Supplementary Note: Sequence changes in a 65-residue minibinder against a bacterial acylphosphatase

The target is a bacterial acylphosphatase, a member of a family of small enzymes that cleave acyl phosphates; the chain shown may be one domain of a longer protein.

Target sequence: MKKRVHVFYSGRVQGVGFRMMAEETAHTLGVVGWVKNLRDRRVELVAEGEDGTLREFLDALHAGAMKNFIQQVEVSWSNASDTFNEFEIRYS

The binder covers a site built from two target helices, one running through Arg19, Met20, Met21 and Glu24 and the other from Ala63 to Phe69, together with the loop from Arg12 to Gly17 and the nearby residues Arg41, Ile89 and Tyr91. The surface mixes exposed methionines and a phenylalanine with several positive charges.

Starting binder sequence: MNEELKKKLEGMSVEELAEEIYKFHMERGEKSGDSKESVLEALKKGISDPKARKSYIELMARLTA

A model of the two together, with the target as the first chain:
Amino acid sequence: MKKRVHVFYSGRVQGVGFRMMAEETAHTLGVVGWVKNLRDRRVELVAEGEDGTLREFLDALHAGAMKNFIQQVEVSWSNASDTFNEFEIRYS
Amino acid sequence: MNEELKKKLEGMSVEELAEEIYKFHMERGEKSGDSKESVLEALKKGISDPKARKSYIELMARLTA
Repeated sequence: MKKRVHVFYSGRVQGVGFRMMAEETAHTLGVVGWVKNLRDRRVELVAEGEDGTLREFLDALHAGAMKNFIQQVEVSWSNASDTFNEFEIRYS
Repeated sequence: MNEELKKKLEGMSVEELAEEIYKFHMERGEKSGDSKESVLEALKKGISDPKARKSYIELMARLTA
């Protein structure tokens, strides 16, 4: 069963290539969804895929180049909506 | 993978690479509202980690190919 993860990142997460790294990681693993910068300086991410794939996606993103920029992560899990067919960066 | 760009980036100083990363991000709309100086300081700290440095270089070389 496909799952959804909804994530908010705090720290030095804007301006350092976070969204591009998330997009590349999602494309490599076959994860769909989106990532965007919030006005409150956080990054918001929604990803859908198989449970194990999503866990691998989060692990790779959190342990990679962004590791030292992330101060706090808020994660919520739910069932997938199956409304996405790609992973995109959103600008508004 | 743009191997010529990758090789060029691998040879840069921390200061030079941080500037290239910043320029690459600006060209792709990666804005934050922070000063350039603040972002460069963060990038220089980040790429002092060899794993992070490699990740930035490979992403740039792949997306510029």

In the starting model, binder Leu43, Tyr56 and Leu59 cover nonpolar parts of the site. Binder Glu30 pairs with target Arg19, Asp34 with Arg12 and Arg41, and Arg62 with Glu24. Every structure and every binding outcome below comes from computational prediction; none has been measured. Each mutant is compared with the parent sequence, meaning the best design so far.

1. The first mutant carries Leu43Ile, on binder helix 3. Swapping in Leu43Ile is predicted to leave a much weaker binder of the target, so the parent sequence stands. Leu43 packs against target Val16; Ile43 makes only marginal contact with Gly15, Val16 and Phe69. Nearby, His25 loses Val16, and Tyr56 trades Ala65 for Phe69. Both side chains are nonpolar, so the likely problem is the fit of the branched shape rather than polarity.

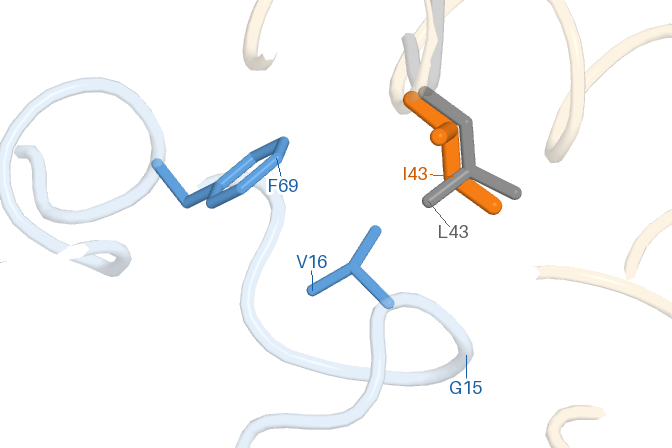
Leu43Ile, with the old side chain in gray, the new one in orange and target residues Gly15, Val16 and Phe69 in blue. Each close-up shows one of several predicted models, with close polar atoms joined by dashes; the text follows the consensus of the predictions, so the two can differ.

2. This mutant carries Arg62Trp, near the end of binder helix 4. With Arg62Trp, the predicted hold of the binder on the target loosens greatly, and the parent sequence is kept. Arg62 packs on target Glu24 and forms a salt bridge with it, whereas Trp62 has no lasting contact with the target. A large aromatic ring cannot replace the charge pairing, which may contribute to the loss.

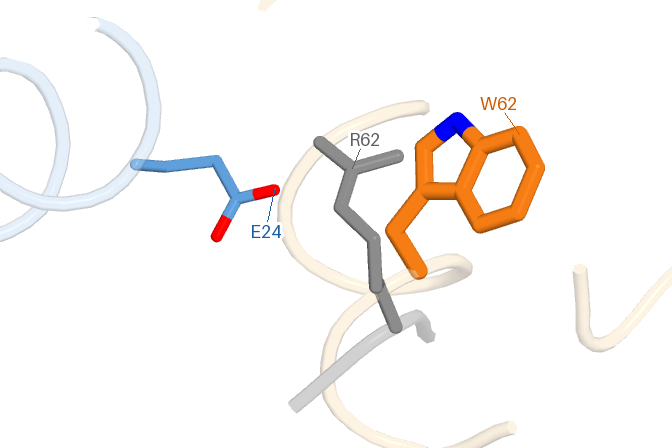
Arg62Trp beside target Glu24.

3. Four swaps arrive together: Glu30Lys and Ser32Thr in the loop after helix 2, and Ser55Thr and Tyr56Leu on helix 4. Owing to this set, the complex is predicted to weaken severely, and the parent sequence stays. In the parent, Glu30 pairs with Arg19 and packs on Met20, Ser32 packs on Gln14 and bonds to Arg41 through its backbone, Ser55 lightly touches Met21 and Ala65, and Tyr56 hydrogen-bonds to the backbone of Val16 while packing on Met21, Ala65 and Met66. The mutant's interface is not modelled reliably enough to assign new contacts. Lysine facing Arg19 and the loss of the tyrosine hydroxyl are both plausible causes, but the swaps cannot be separated here.

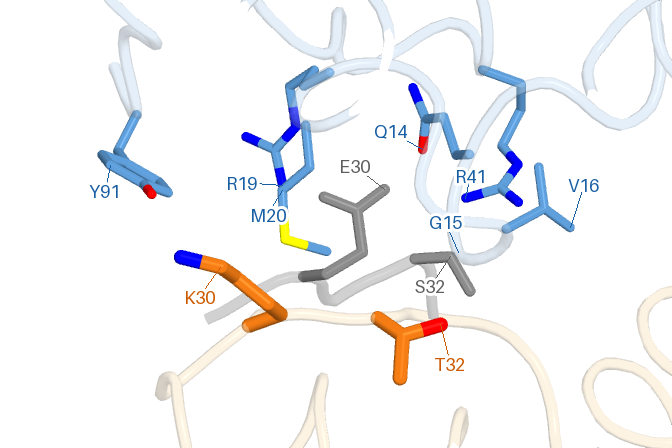
Glu30Lys and Ser32Thr, laid onto the earlier design's pose, near target Gln14, Gly15, Val16, Arg19, Met20, Arg41 and Tyr91.

4. This mutant returns to position 62 with Arg62His. Swapping in Arg62His is predicted to leave an equally good binder of the target; the parent sequence is retained. The salt bridge and packing of Arg62 on Glu24 give way to a hydrogen bond from His62 to the same glutamate. A smaller polar side chain can apparently still satisfy Glu24.

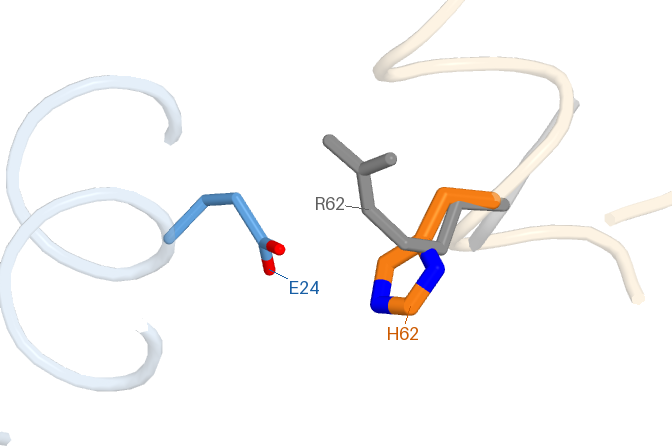
Arg62His beside target Glu24.

5. Here Leu43Ala shortens the helix 3 side chain that packs on Val16. With Leu43Ala, the predicted hold on the target loosens greatly, and the parent sequence stays in place. No dependable position is modelled for Ala43, so its new contacts cannot be read. Alanine offers much less nonpolar surface than leucine, which probably leaves Val16 poorly covered.

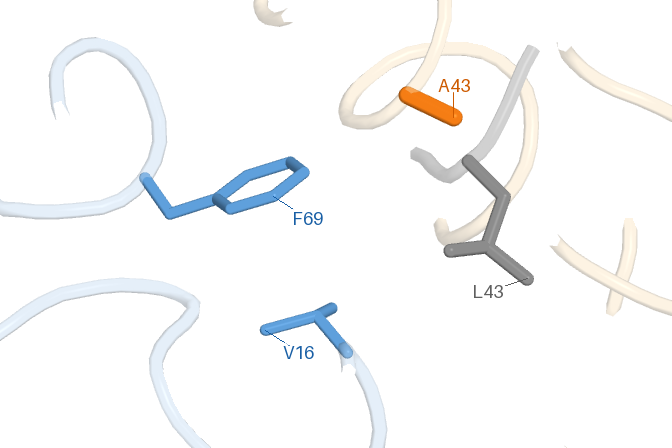
Leu43Ala near target Val16 and Phe69.

6. The swap is Leu59Met, on helix 4. Owing to Leu59Met, the complex is predicted to weaken greatly, and the parent sequence is unchanged. Leu59 packs on target Met20, Met21 and Glu24; Met59 keeps the two methionines but loses Glu24. Elsewhere, the backbone bond from Ser32 to Arg41 and the packing of Arg62 on Glu24 disappear, while Tyr56 gains Phe69. These modest shifts do not fully explain so large a drop.

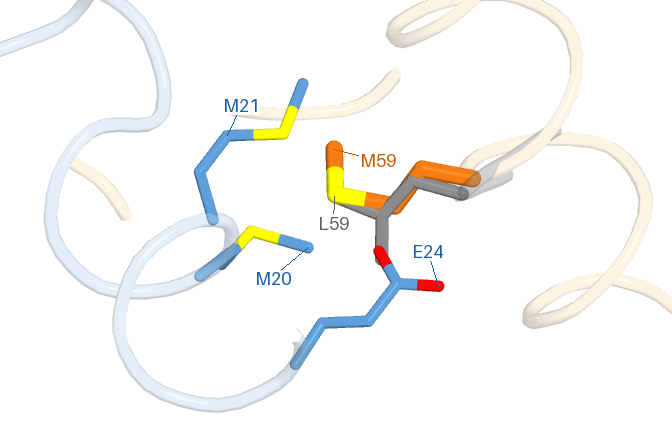
Leu59Met over target Met20, Met21 and Glu24.

7. Four swaps are combined: Glu30Tyr and Asp34Glu in the loop, and Ala52Leu and Ser55Phe on helix 4. Swapping in this set is predicted to leave a much weaker binder of the target, so the parent sequence remains. Before the change, Glu30 pairs with Arg19, Asp34 with Arg12 and Arg41, Ala52 packs on Ala65, and Ser55 lightly touches Met21 and Ala65. None of the four new side chains is placed with confidence. Two small helix 4 residues become bulky at once, so crowding near Ala65 is a reasonable suspicion, though no single swap can be blamed.

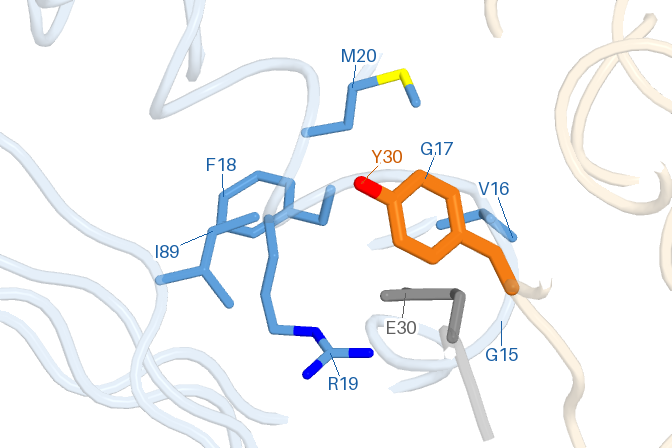
Glu30Tyr near target Gly15, Val16, Gly17, Phe18, Arg19, Met20 and Ile89.

8. This mutant carries His25Leu, on helix 2. With His25Leu, the predicted hold of the binder on the target tightens, and the mutant becomes the new parent sequence. Leu25 packs on the same target residues as His25 did: Val16, Gly17 and Met20. Tyr56 also gains packing on Phe69. Leucine is the more nonpolar side chain, which probably suits the valine and methionine beneath it.

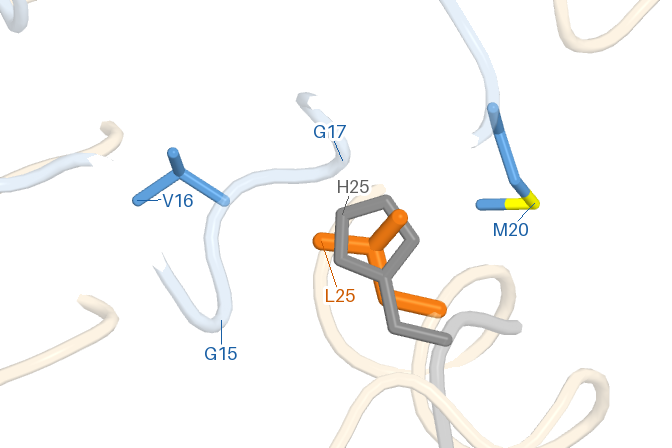
His25Leu near target Gly15, Val16, Gly17 and Met20.

9. Position 62 changes again, now with Arg62Gln in the Leu25 background. Owing to Arg62Gln, the complex is predicted to strengthen, and this mutant becomes the parent sequence. Gln62 only grazes Glu24, so the salt bridge is gone. Gains appear elsewhere: Leu43 packs on Phe69, Lys45 bonds through its backbone to Asn68, and Lys51 packs on Gly64, while Tyr56 loses Ala65. The improvement may come from these distant contacts, but the model does not show how position 62 would cause them.

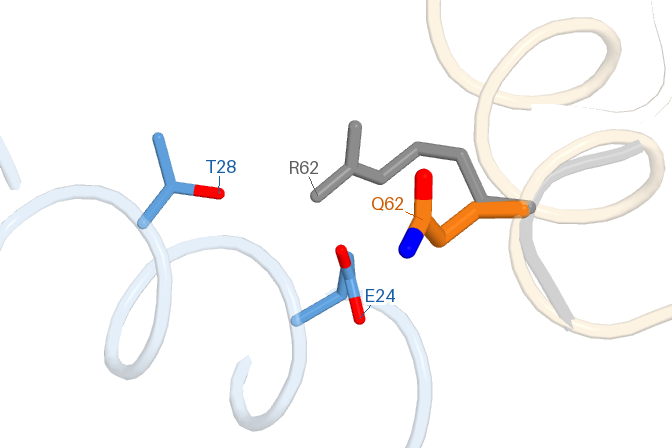
Arg62Gln near target Glu24 and Thr28.

10. Four swaps are made: Arg28Gln on helix 2, Glu30Lys and Ser32Thr in the loop, and Gln62Arg, which restores the original residue. Swapping in this set is predicted to leave an equally good binder of the target, and the parent sequence is kept. Gln28 still packs on Met20. Lys30 replaces the salt bridge to Arg19 with a like charge nearby, yet it packs on Met20 and hydrogen-bonds to Tyr91. Thr32 packs on Gly15 instead of Gln14 and loses the backbone bond to Arg41, Arg62 regains its salt bridge to Glu24, and Leu25 loses Met20. Gains and losses may offset one another, but individual contributions are hidden.

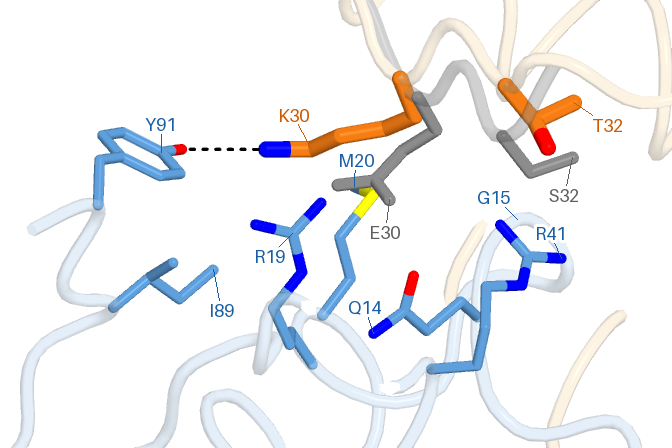
Glu30Lys and Ser32Thr near target Gln14, Gly15, Arg19, Met20, Arg41, Ile89 and Tyr91.

11. Leu59Met is tried again, now alongside Leu25 and Gln62. With Leu59Met, the predicted hold of the binder on the target is unchanged, and the parent sequence stays. Met59 keeps all three of leucine's partners, Met20, Met21 and Glu24, while Leu25 loses Met20. Both side chains are nonpolar and similar in size, which fits the even result; the effect of this swap evidently depends on the surrounding sequence.

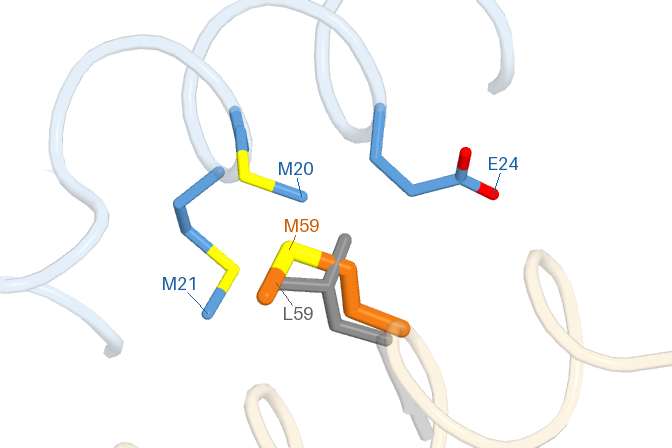
Leu59Met in the later background, over target Met20, Met21 and Glu24.

12. The swap is Ser55Glu, on helix 4. Owing to Ser55Glu, the complex is predicted to stay as strong as before, and the parent sequence is retained. Ser55 packs on Met21 and Ala65; Glu55 packs on Gly64 and Ala65, and its side chain hydrogen-bonds to the backbone of Ala65. Lys51 and Tyr56 also gain contacts, with Ala63 and Ala65. Against this, Leu43 loses Phe69, Lys45 loses Asn68, and Asp49 loses its salt bridge to Lys67. The new polar contact may simply balance those losses.

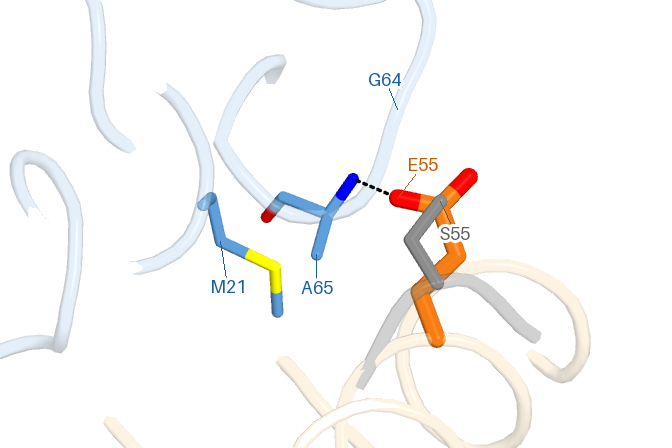
Ser55Glu near target Met21, Gly64 and Ala65.

13. This mutant carries Gln62Asn. Swapping in Gln62Asn is predicted to leave an equally good binder of the target, so the parent sequence is unchanged. Gln62 only grazes Glu24, whereas Asn62 hydrogen-bonds to it. Both are neutral amides, and the extra bond brings no visible benefit.

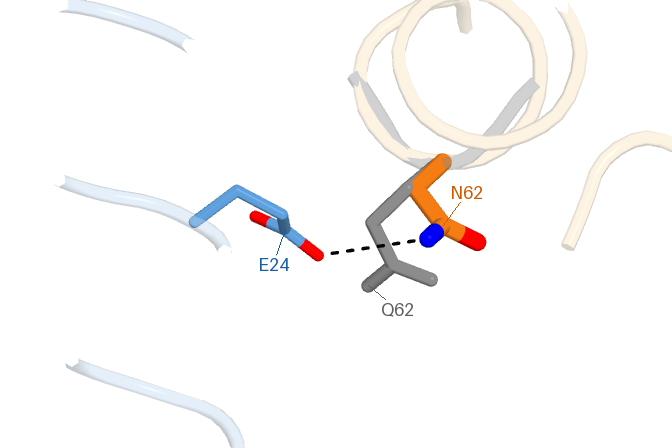
Gln62Asn beside target Glu24.

14. Here Ser38Ala removes a hydroxyl from helix 3. With Ser38Ala, the predicted hold of the binder on the target loosens, and the parent sequence stays. Ser38 hydrogen-bonds to Arg12; Ala38 just brushes it. Leu43 also loses Phe69, and Lys45 its bond to Asn68. Alanine cannot hydrogen-bond through its side chain, which probably leaves Arg12 less well satisfied.

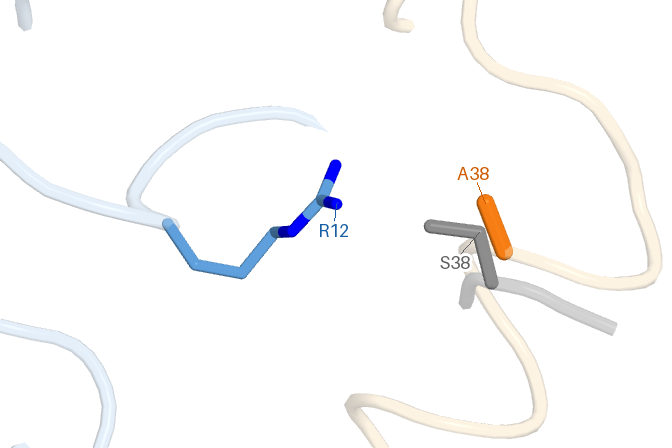
Ser38Ala beside target Arg12.

15. The swap is Tyr56Ala, on helix 4. Owing to Tyr56Ala, the complex is predicted to weaken greatly, and the parent sequence is kept. Tyr56 hydrogen-bonds to the backbone of Val16 and packs on Met21, Met66 and Phe69; Ala56 has only slight contact with Ala65. Contacts made by Leu43, Lys45 and Lys51 also vanish. The swap removes both an aromatic ring and a hydroxyl, a likely reason for the size of the loss.

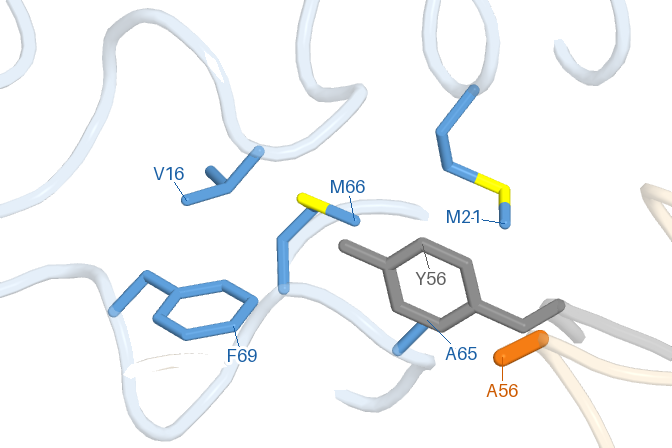
Tyr56Ala near target Val16, Met21, Ala65, Met66 and Phe69.

16. Four swaps come together: Glu30Phe and Lys31Leu in the loop, Val39Thr on helix 3 and Ala52Ser on helix 4. Swapping in this set is predicted to leave a stronger binder of the target, and the mutant becomes the parent sequence. Phe30 gives up the salt bridge to Arg19 but packs on Arg19, Met20 and Ile89. Leu31 lightly touches Gly15, Thr39 hydrogen-bonds to Arg12, and Ser52 keeps its packing on Ala65 while its side chain bonds to that residue's backbone. Asp34 and Ser38 gain contacts with Arg12, while Leu25 and Arg28 lose Met20. Added nonpolar and polar contacts both fit the gain, but the swaps are not separated.

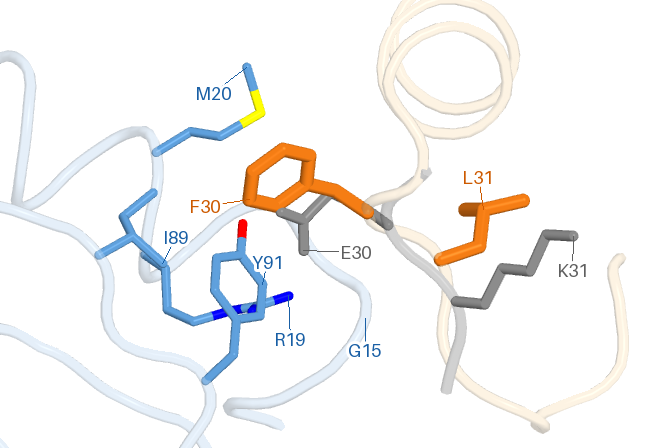
Glu30Phe and Lys31Leu near target Gly15, Arg19, Met20, Ile89 and Tyr91.

This last mutant is the best design overall, and it is predicted to bind far better than the starting sequence. It carries His25Leu, Glu30Phe, Lys31Leu, Val39Thr, Ala52Ser and Arg62Gln.

Final binder sequence: MNEELKKKLEGMSVEELAEEIYKFLMERGFLSGDSKESTLEALKKGISDPKSRKSYIELMAQLTA

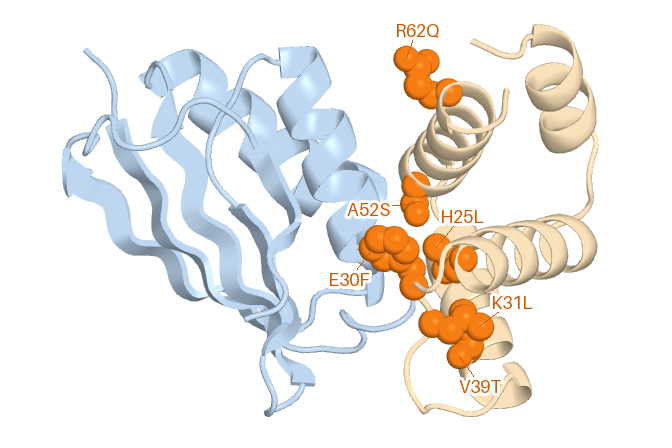
The whole final complex, with the target in pale blue, the binder in pale orange and the side chains that differ from the start as orange spheres.

What this target wants from a binder, as far as the predictions show, is a nonpolar core framed by polar contacts. They favor leucine at position 43, facing Val16 and Phe69, since both isoleucine and alanine cost heavily there. They favor tyrosine at 56, where one side chain both packs and hydrogen-bonds; alanine alone is very costly. Leucine at 25 suits Val16 and Gly17. Leucine is the safer choice at 59, because methionine is harmful in one background and neutral in another.

Around Arg12, the predictions favor a hydrogen-bonding serine at 38, with threonine at 39 and aspartate at 34 as reasonable partners, though neither is tested alone. Phenylalanine at 30 appears in the best design, but only alongside other swaps, so its own value is unproven. The same caution applies to serine at 52.

Position 62 needs no positive charge: glutamine does best, histidine and asparagine are tolerated, and tryptophan is best avoided. Position 55 accepts serine or glutamate. Bulky residues at 52 and 55 are a risk, though they are seen only within a failing combination.